Recognition of a Deinococcus DinB family protein by a nanobody

A glutamate on a loop of the Deinococcus DinB family protein marked the site studied here, forming hydrogen bonds with the backbone of a nanobody's third complementarity-determining region (CDR3). The site also took in a proline-rich loop and parts of nearby helices. All structures and outcomes below were predicted by computation, and none was checked by experiment.

Target sequence: MFMSAATLVYSQSPIPEIALCMDTLFGPPPATLQLLLDDPAEHDFPCAERLLSGLTPQQAVTVPPGLSHSIAAILAHMHANVAFNLGLIGSADPLSFQPPENPWPSVSAEEWPHLAQAFLADLARLGQVGQDAQELARTLYPATADEPGWTVGYKLAASVAKHNAYHFGQIALIRQLIGA

Starting nanobody: QVQLVESGGGSVQAGGSLRLSCAASGSTDYIYAMGWFRQAPGKEREGVAALTVGTGSTYYANSVKGRFTVSLDNAKNTVYLQMNSLKPEDTALYYCAARFWDGGGAFFAYAYNYWGQGTQVTVSA

Structure prediction before any mutation:
């Protein structure tokens, strides 16, 4: 019974007026989404593993002069987002699955190697979801009259791939600054 | 650990105006967006207006576009909802909410980690 987002101009019939819902947003095809999440061929810039490699724990947790965050803090922030989205898409009830209340977890030098490994593992798990066209097309958040619906594929592109690219740029710049 | 306190609610005749305020305190440095929601008796809570702190981008439910304006005073950590041309159907308990993450629509309530206690707006015919 749903029509497009257009107003039901012909709703002069005896049936009640039907509320229109917005469209559902879809992500890119699986191969494109995989590339956007993490590109092992390293087109344009390093893959996640290379970008995080060769850092000592002390380098990772040191906040450079004039900056607000260390590489480790930025990665913890990225990991909180990746882990949340991985849990969200696997949840039986996405509409009740809340994001983390601490967007900037603290990270010690001792924790750095485990954080880096956990991020890469969880990113790889999302990459596997990114190869499943049926899962990517699944509606995660239904459309309403005021807001479009979101598929799994759109959520991963908009909330993970875009977010990671922004912060990978910050990490890459900090590595240049500190000679890593 | 964000606390949100709404104020500015009250009673007004149809066609009137009110301005709601929501003061945020506590760990406010990384709030991504602030939103206004409302709930009328016997109805589901609905999104009204929202603002992304970093960009200043604003979002409005269709029922309030052109009548309501959301704005931010970053120095005071306070978001405002200017409500003009009020209608009886705007009668509701109005909540301020804060979220730390993007993702999902602006009015997806489960994305908001922190909520105020609400301020009543009553619009008489």
């Amino acid at each position: 019974m749903f029509m497009s987002a257009a107003t039901l101009v012909y709703s002069q019939s005896p049936i009640p007026e039907i509320a229109l819902c917005m469209d559902t947003l879809f992500g890119p095809p699986p191969a494109t989404l995989q590339l956007l999440l993490d590109d092992p061929a390293e087109h344009d810039f390093p893959c996640a593993e290379r970008l995080l490699s060769g850092l000592t724990p002390q380098q990772a947790v040191t906040v450079p002069p004039g900056l607000s965050h260390s590489i480790a803090a930025i990665l913890a922030h990225m990991h909180a987002n990746v882990a949340f989205n991985l849990g969200l898409i696997g949840s039986a009830d996405p509409l009740s699955f809340q994001p983390p209340e601490n967007p900037w977890p603290s990270v010690s030098a001792e924790e750095w190697p485990h954080l880096a490994q956990a991020f890469l593992a969880d990113l790889a798990r999302l990459g596997q979801v990114g190869q499943d066209a049926q899962e990517l097309a699944r509606t995660l958040y239904p459309a309403t009259a005021d807001e479009p619906g979101w598929t799994v594929g759109y959520k991963l592109a908009a909330s993970v791939a875009k977010h990671n690219a922004y912060h990978f740029g910050q990490i890459a710049l900090i590595r240049q600054l500190i000679g890593a | 650990q964000v606390q949100l306190v709404e104020s500015g609610g009250g009673s007004v005749q149809a066609g009137g105006s009110l301005r709601l305020s929501c003061a945020a305190s506590g760990s406010t440095d990384y709030i991504y967006a602030m939103g206004w929601f409302r709930q009328a008796p016997g109805k589901e809570r609905e999104g009204v207006a929202a603002l992304t702190v970093g960009t200043g981008s604003t979002y409005y439910a269709n029922s309030v576009k052109g009548r309501f304006t959301v704005s931010l005073d970053n120095a005071k950590n306070t978001v405002y909802l200017q409500m003009n041309s009020l209608k009886p159907e705007d009668t509701a308990l109005y909540y301020c909410a804060a979220r730390f993450w993007d993702g999902g629509g602006a009015f997806f309530a489960y994305a908001y980690n922190y909520w105020g206690q609400g301020t009543q707006v009553t619009v008489s015919a």

Residues were numbered sequentially along each chain, without an antibody numbering scheme. At the start, the nanobody's Ala106 and Phe107 held that glutamate, Glu147, while its Trp101 lay against the target's His77, Ala80, Asn81, Pro99, Pro100 and Pro103. Each mutant was made from and compared with the baseline, the best design up to that point. All replacements were in the nanobody, and in CDR3 unless noted.

1. Y112V shortened a tyrosine that only grazed target Gln98. The result was a predicted loss. Valine brushed target Gln98 and Pro99, while contacts shifted elsewhere: the nanobody's Phe108 gained packing, but its Tyr30, Asn62 and Trp101 lost contacts. The tyrosine may have helped to position CDR3.

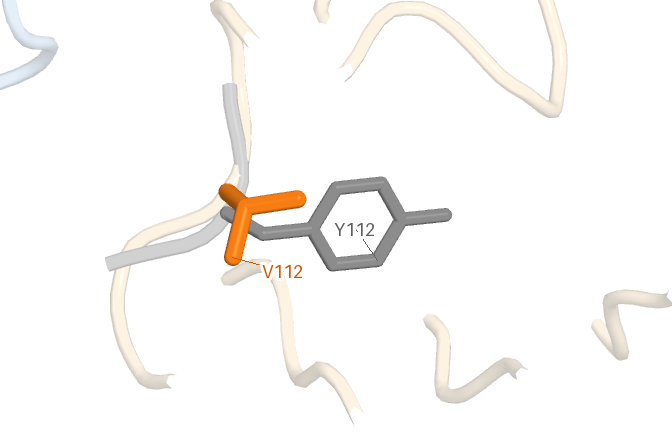
Y112V is shown with no target residue near enough to draw, in close-up colours of gray for the old side chain, orange for the new and blue for the target. Here and below, any dashes link polar atoms that lie close in one sampled model; the discussion ignores those that don't recur across predictions.

2. Y30Q/G104E replaced a CDR1 tyrosine that hydrogen-bonded to target His69 and rested on His69 and Trp104, and a glycine lightly touching target Tyr141 and Trp150. A large predicted loss followed. The glutamate formed a salt bridge with target Lys155, but the glutamine made only faint contact. Lost aromatic packing, crowding at the glycine position, or both could have been responsible.

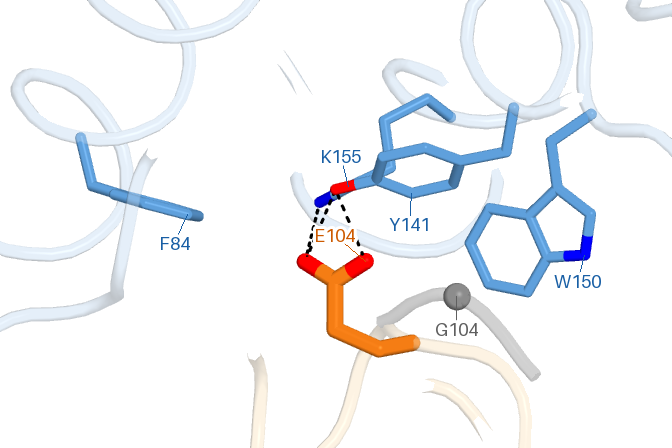
G104E is shown with target Phe84, Tyr141, Trp150 and Lys155.

3. F107K exchanged a phenylalanine that lay against target Glu147 and bonded to it through the backbone. The predicted loss was large. The mutant could not be placed reliably on the target, so its contacts offered no explanation. Nearby acidic residues were evidently no guarantee that a positive charge would help.

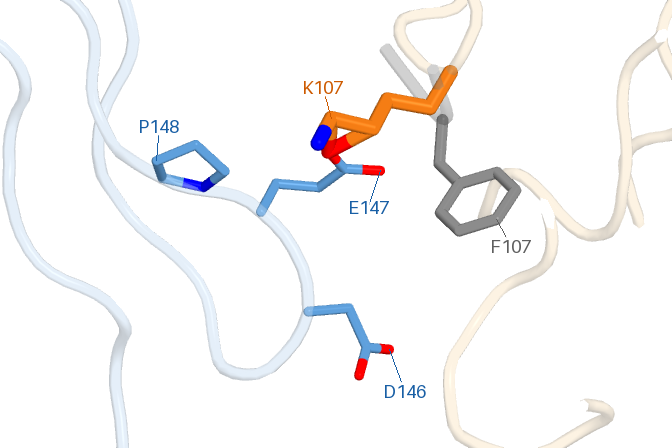
F107K is shown with target Asp146, Glu147 and Pro148.

4. G105P replaced a glycine in slight contact with target Glu147 and Trp150. It brought a predicted gain and became the baseline. Proline nestled against target Tyr141, Glu147 and Trp150, and the backbone of nanobody Gly103 gained a hydrogen bond to target Lys155. The ring probably supplied a nonpolar surface for the aromatic side chains while stiffening the loop.

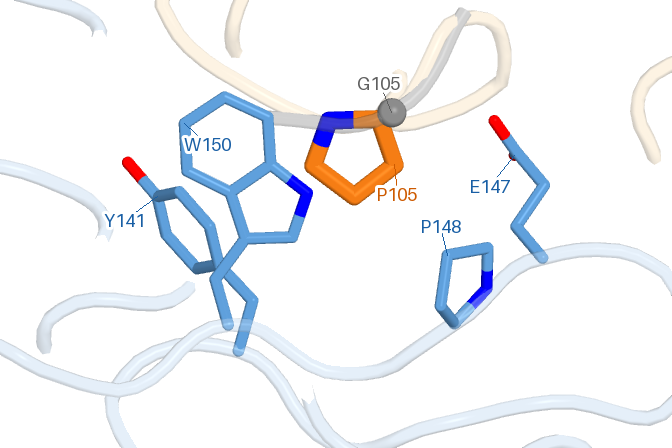
G105P is shown with target Tyr141, Glu147, Pro148 and Trp150.

5. F107L/Y110A removed the ring resting on target Glu147 and another covering target Leu95, Ser96 and Gln98. The prediction hardly moved. Leucine preserved the Glu147 contacts, alanine gave up most of the packing, and the backbone of nanobody Tyr112 bonded to target Gln98. Neither ring appeared essential, although opposing effects could have cancelled.

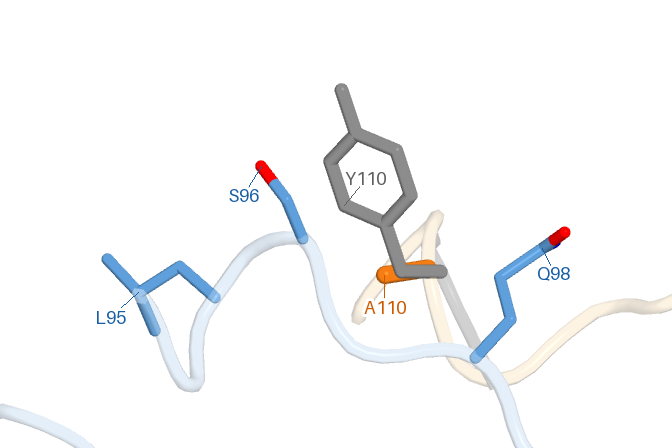
Y110A is shown with target Leu95, Ser96 and Gln98.

6. G103F/N113M altered the glycine bonded to target Lys155 and an asparagine bonded to the backbone of target Pro99. Together they gave a predicted loss. Phenylalanine reached target Phe84, Pro99 and Pro100 and made a backbone bond to Tyr141, while methionine lay on target Pro99 and Glu101. Both original hydrogen bonds disappeared, which may have outweighed the added contacts.

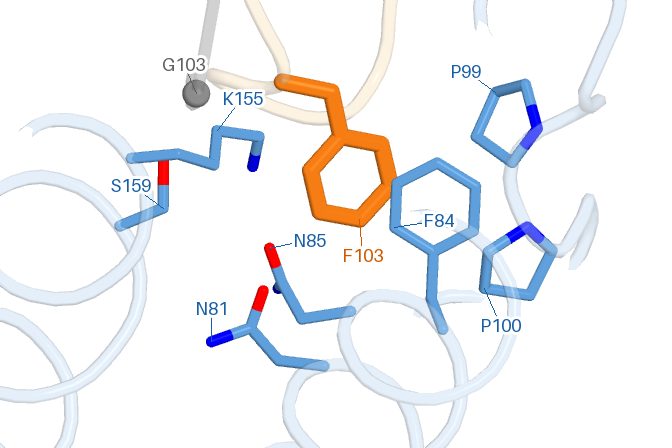
G103F is shown with target residues including Phe84, Pro99, Pro100 and Lys155.

7. G104Q/F107W enlarged the glycine near target Tyr141 and Trp150 and the phenylalanine on target Glu147. A loss was predicted. Glutamine packed against target Phe84 and Tyr141 and bonded to Tyr141 and the Phe97 backbone, and tryptophan extended to target Asp146. However, nanobody Pro105 lost its packing on Glu147, and Asn113 its bond to target Pro99, suggesting that the bulk displaced the loop.

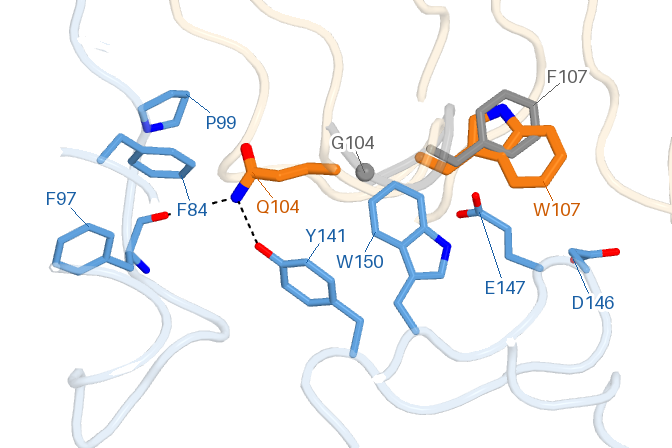
G104Q/F107W is shown with target residues including Phe84, Phe97, Tyr141, Asp146 and Glu147.

8. F107N/F108L replaced adjacent phenylalanines, the first on target Glu147 and the second on target Leu95 and Tyr141. This mutant came out about level with the baseline. Asparagine kept the Glu147 contacts and added a hydrogen bond, and leucine retained both partners. Smaller side chains apparently served equally well.

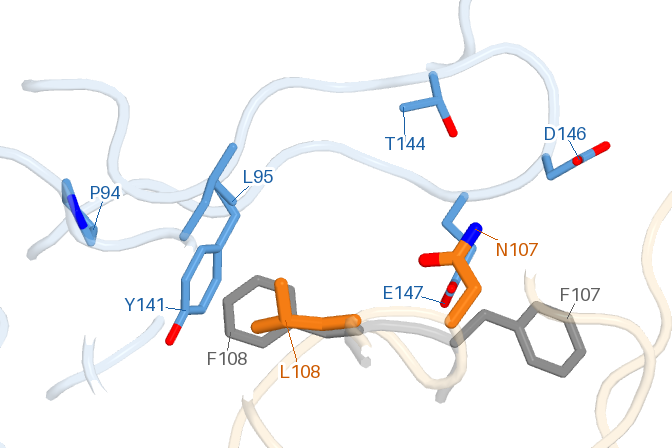
F107N/F108L is shown with target residues including Leu95, Tyr141, Asp146 and Glu147.

9. A106L lengthened an alanine whose backbone bonded to target Glu147. Neither gain nor loss was predicted. The bond persisted and nanobody Phe107 reached target Asp146, but leucine added no packing of its own, as might be expected at a position acting through its main chain.

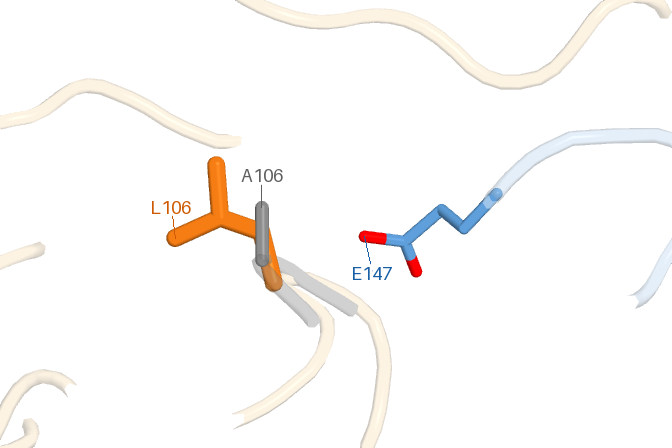
A106L is shown with target Glu147.

10. P105G/Y110R removed the proline against target Tyr141, Glu147 and Trp150 and the tyrosine over target Leu95, Ser96 and Gln98. The pair produced a large predicted loss. Arginine kept much of the packing and formed hydrogen bonds with Leu95 and Gln98, but glycine scarcely reached the target, and the bonds from nanobody Gly103 and Asn113 vanished. Undoing mutant 4 probably explained part of the loss; the arginine's share was unresolved.

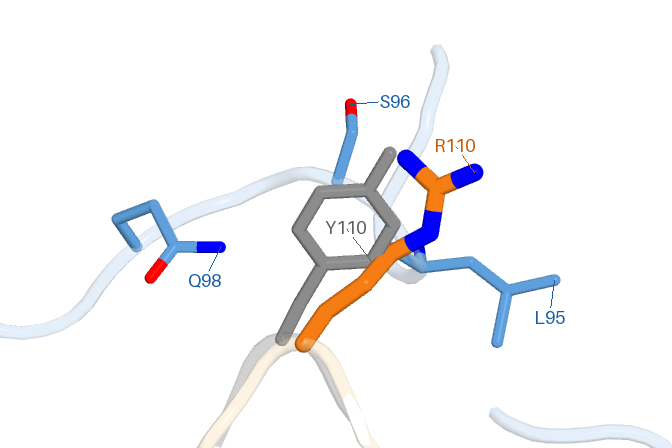
Y110R is shown with target Leu95, Ser96 and Gln98.

11. F108V/A111L trimmed the phenylalanine on target Leu95 and Tyr141 and extended an alanine that just reached target Pro99. The outcome was a predicted gain, and both replacements joined G105P in the baseline. Valine kept the phenylalanine's partners, while leucine settled against Pro99. This added nonpolar contact was a plausible cause, though neither replacement was examined alone.

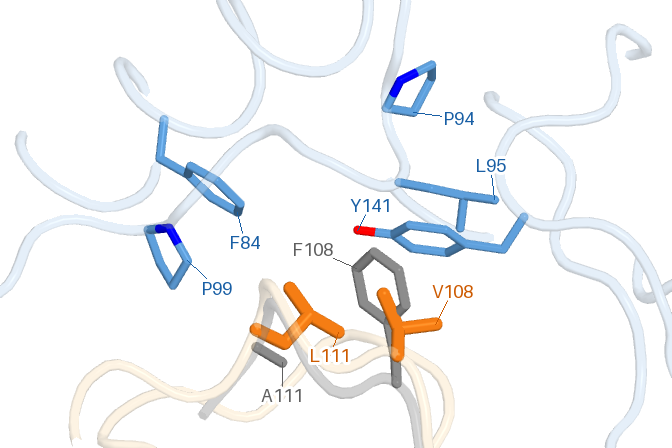
F108V/A111L is shown with target Phe84, Pro94, Leu95, Pro99 and Tyr141.

12. Y110N replaced the tyrosine, which now rested on target Leu95 and Ser96. The prediction was essentially unchanged. Asparagine bonded to the Leu95 backbone and lay against target Ser96 and Gln98, perhaps trading ring packing for a comparable polar contact.

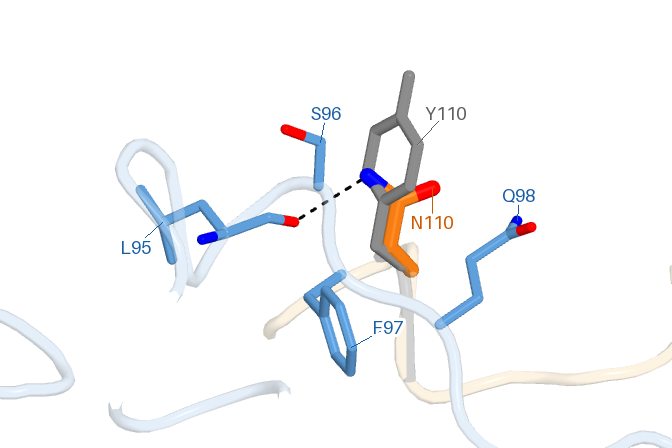
Y110N is shown with target Leu95, Ser96, Phe97 and Gln98.

13. Y110F took the hydroxyl from the same tyrosine on target Leu95 and Ser96. No appreciable difference emerged. Phenylalanine kept both contacts, suggesting that the hydroxyl contributed little.

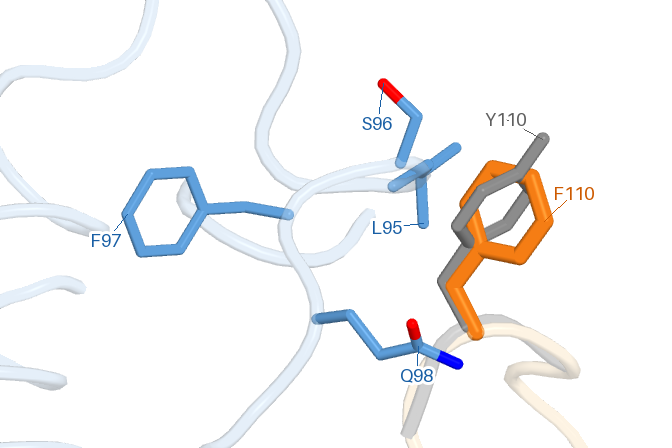
Y110F is shown with target Leu95, Ser96, Phe97 and Gln98.

14. A106H added an imidazole ring to the alanine whose backbone held target Glu147. The predicted effect was neutral. Histidine kept the bond and also leaned on Glu147, while nanobody Tyr30 lost its packing against target Pro103. Again the backbone seemed to matter more than the side chain.

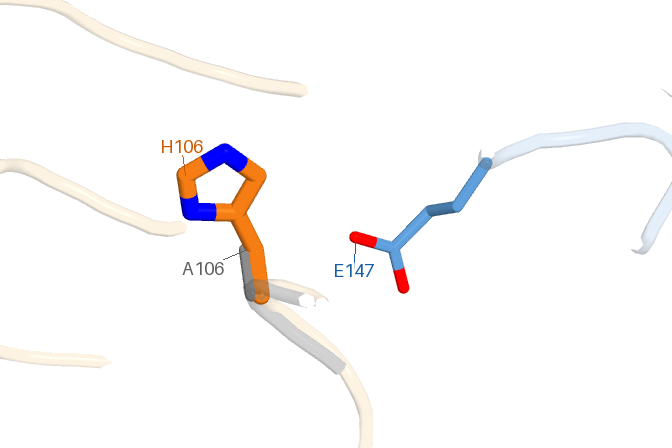
A106H is shown with target Glu147.

15. N113W exchanged an asparagine that bonded to the backbones of target Pro99 and Pro100 and touched Glu101. The mutant roughly matched the baseline. Tryptophan kept the Pro99 bond and spread over target Gln98, Pro100 and Glu101, and nanobody Tyr110 and Tyr114 gained contacts. These additions may only have offset the lost Pro100 bond.

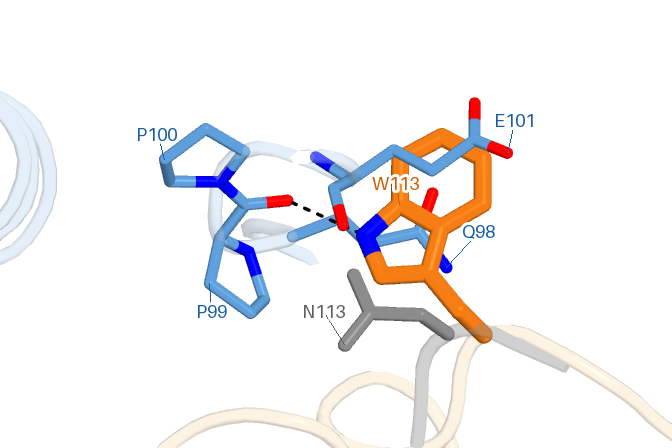
N113W is shown with target Gln98, Pro99, Pro100 and Glu101.

16. F100V/V108T changed a phenylalanine on target Glu101 and Pro103 and the valine on target Leu95 and Tyr141. Little change was predicted. The new valine kept only Pro103, threonine merely skimmed Leu95, and nanobody Pro105 lost its packing on target Glu147. New contacts from nanobody Tyr110 and Tyr114 may have compensated.

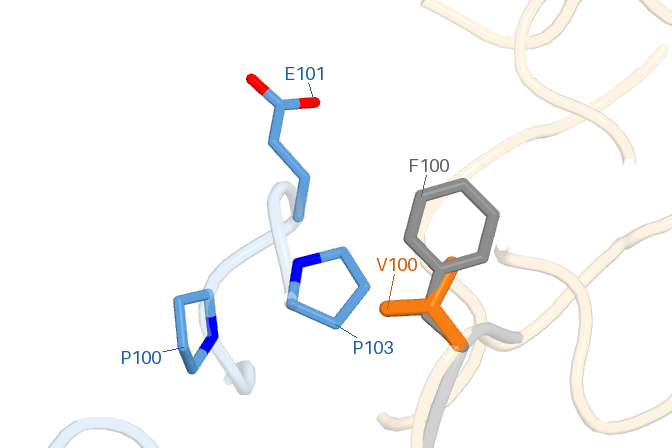
F100V is shown with target Pro100, Glu101 and Pro103.

17. F100L put an aliphatic side chain in place of the ring on target Glu101 and Pro103. It left the prediction about where it was. Leucine maintained both contacts, so aromatic character seemed unnecessary there.

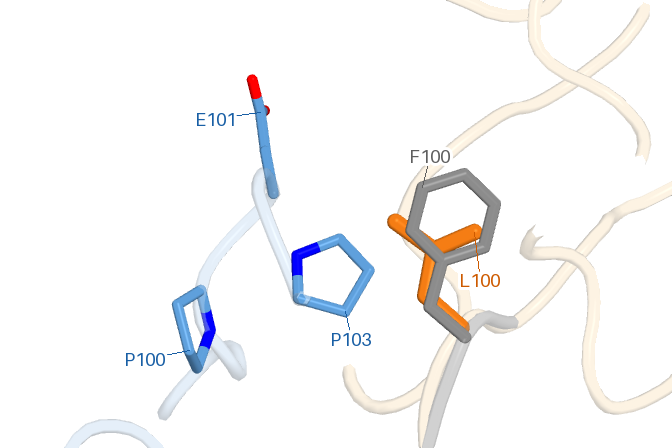
F100L is shown with target Pro100, Glu101 and Pro103.

The best design overall was mutant 11, carrying G105P/F108V/A111L. It represented a predicted gain over the starting nanobody, and its interface was modelled with confidence.

Final nanobody: QVQLVESGGGSVQAGGSLRLSCAASGSTDYIYAMGWFRQAPGKEREGVAALTVGTGSTYYANSVKGRFTVSLDNAKNTVYLQMNSLKPEDTALYYCAARFWDGGPAFVAYLYNYWGQGTQVTVSA

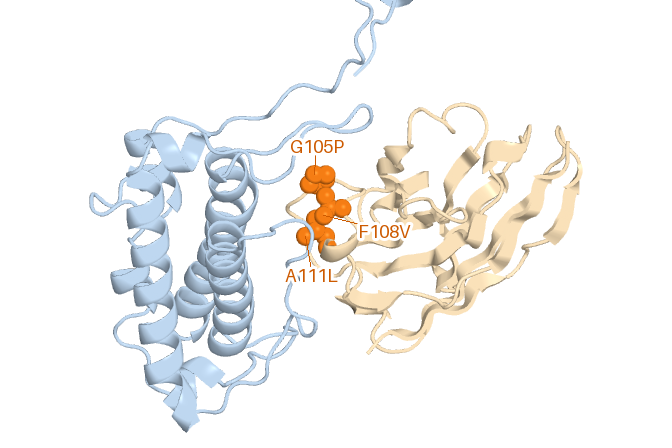
The final complex is shown with the target in pale blue, the nanobody in pale orange and the side chains that differ from the start as orange spheres.

The predictions favored compact nonpolar contacts within an intact network of backbone hydrogen bonds. On the nanobody, this meant proline at 105 against target Tyr141, Glu147 and Trp150, and the pairing of valine at 108, on target Leu95 and Tyr141, with leucine at 111, on target Pro99. Nanobody Trp101 and framework Asn62, the latter bonded to target Ala145 and Asp146, also carried the modelled interface, though neither was varied. Positions 106 and 107 held target Glu147 through their backbones and, like 100, 110 and 113, accepted some other side chains without benefit.

The predictions disfavored lysine at nanobody position 107 and valine at 112, as well as the double replacements that enlarged Gly103 or Gly104 or removed Tyr30 or Pro105. Extra contacts, even a salt bridge, did not ensure a predicted gain when existing ones were lost.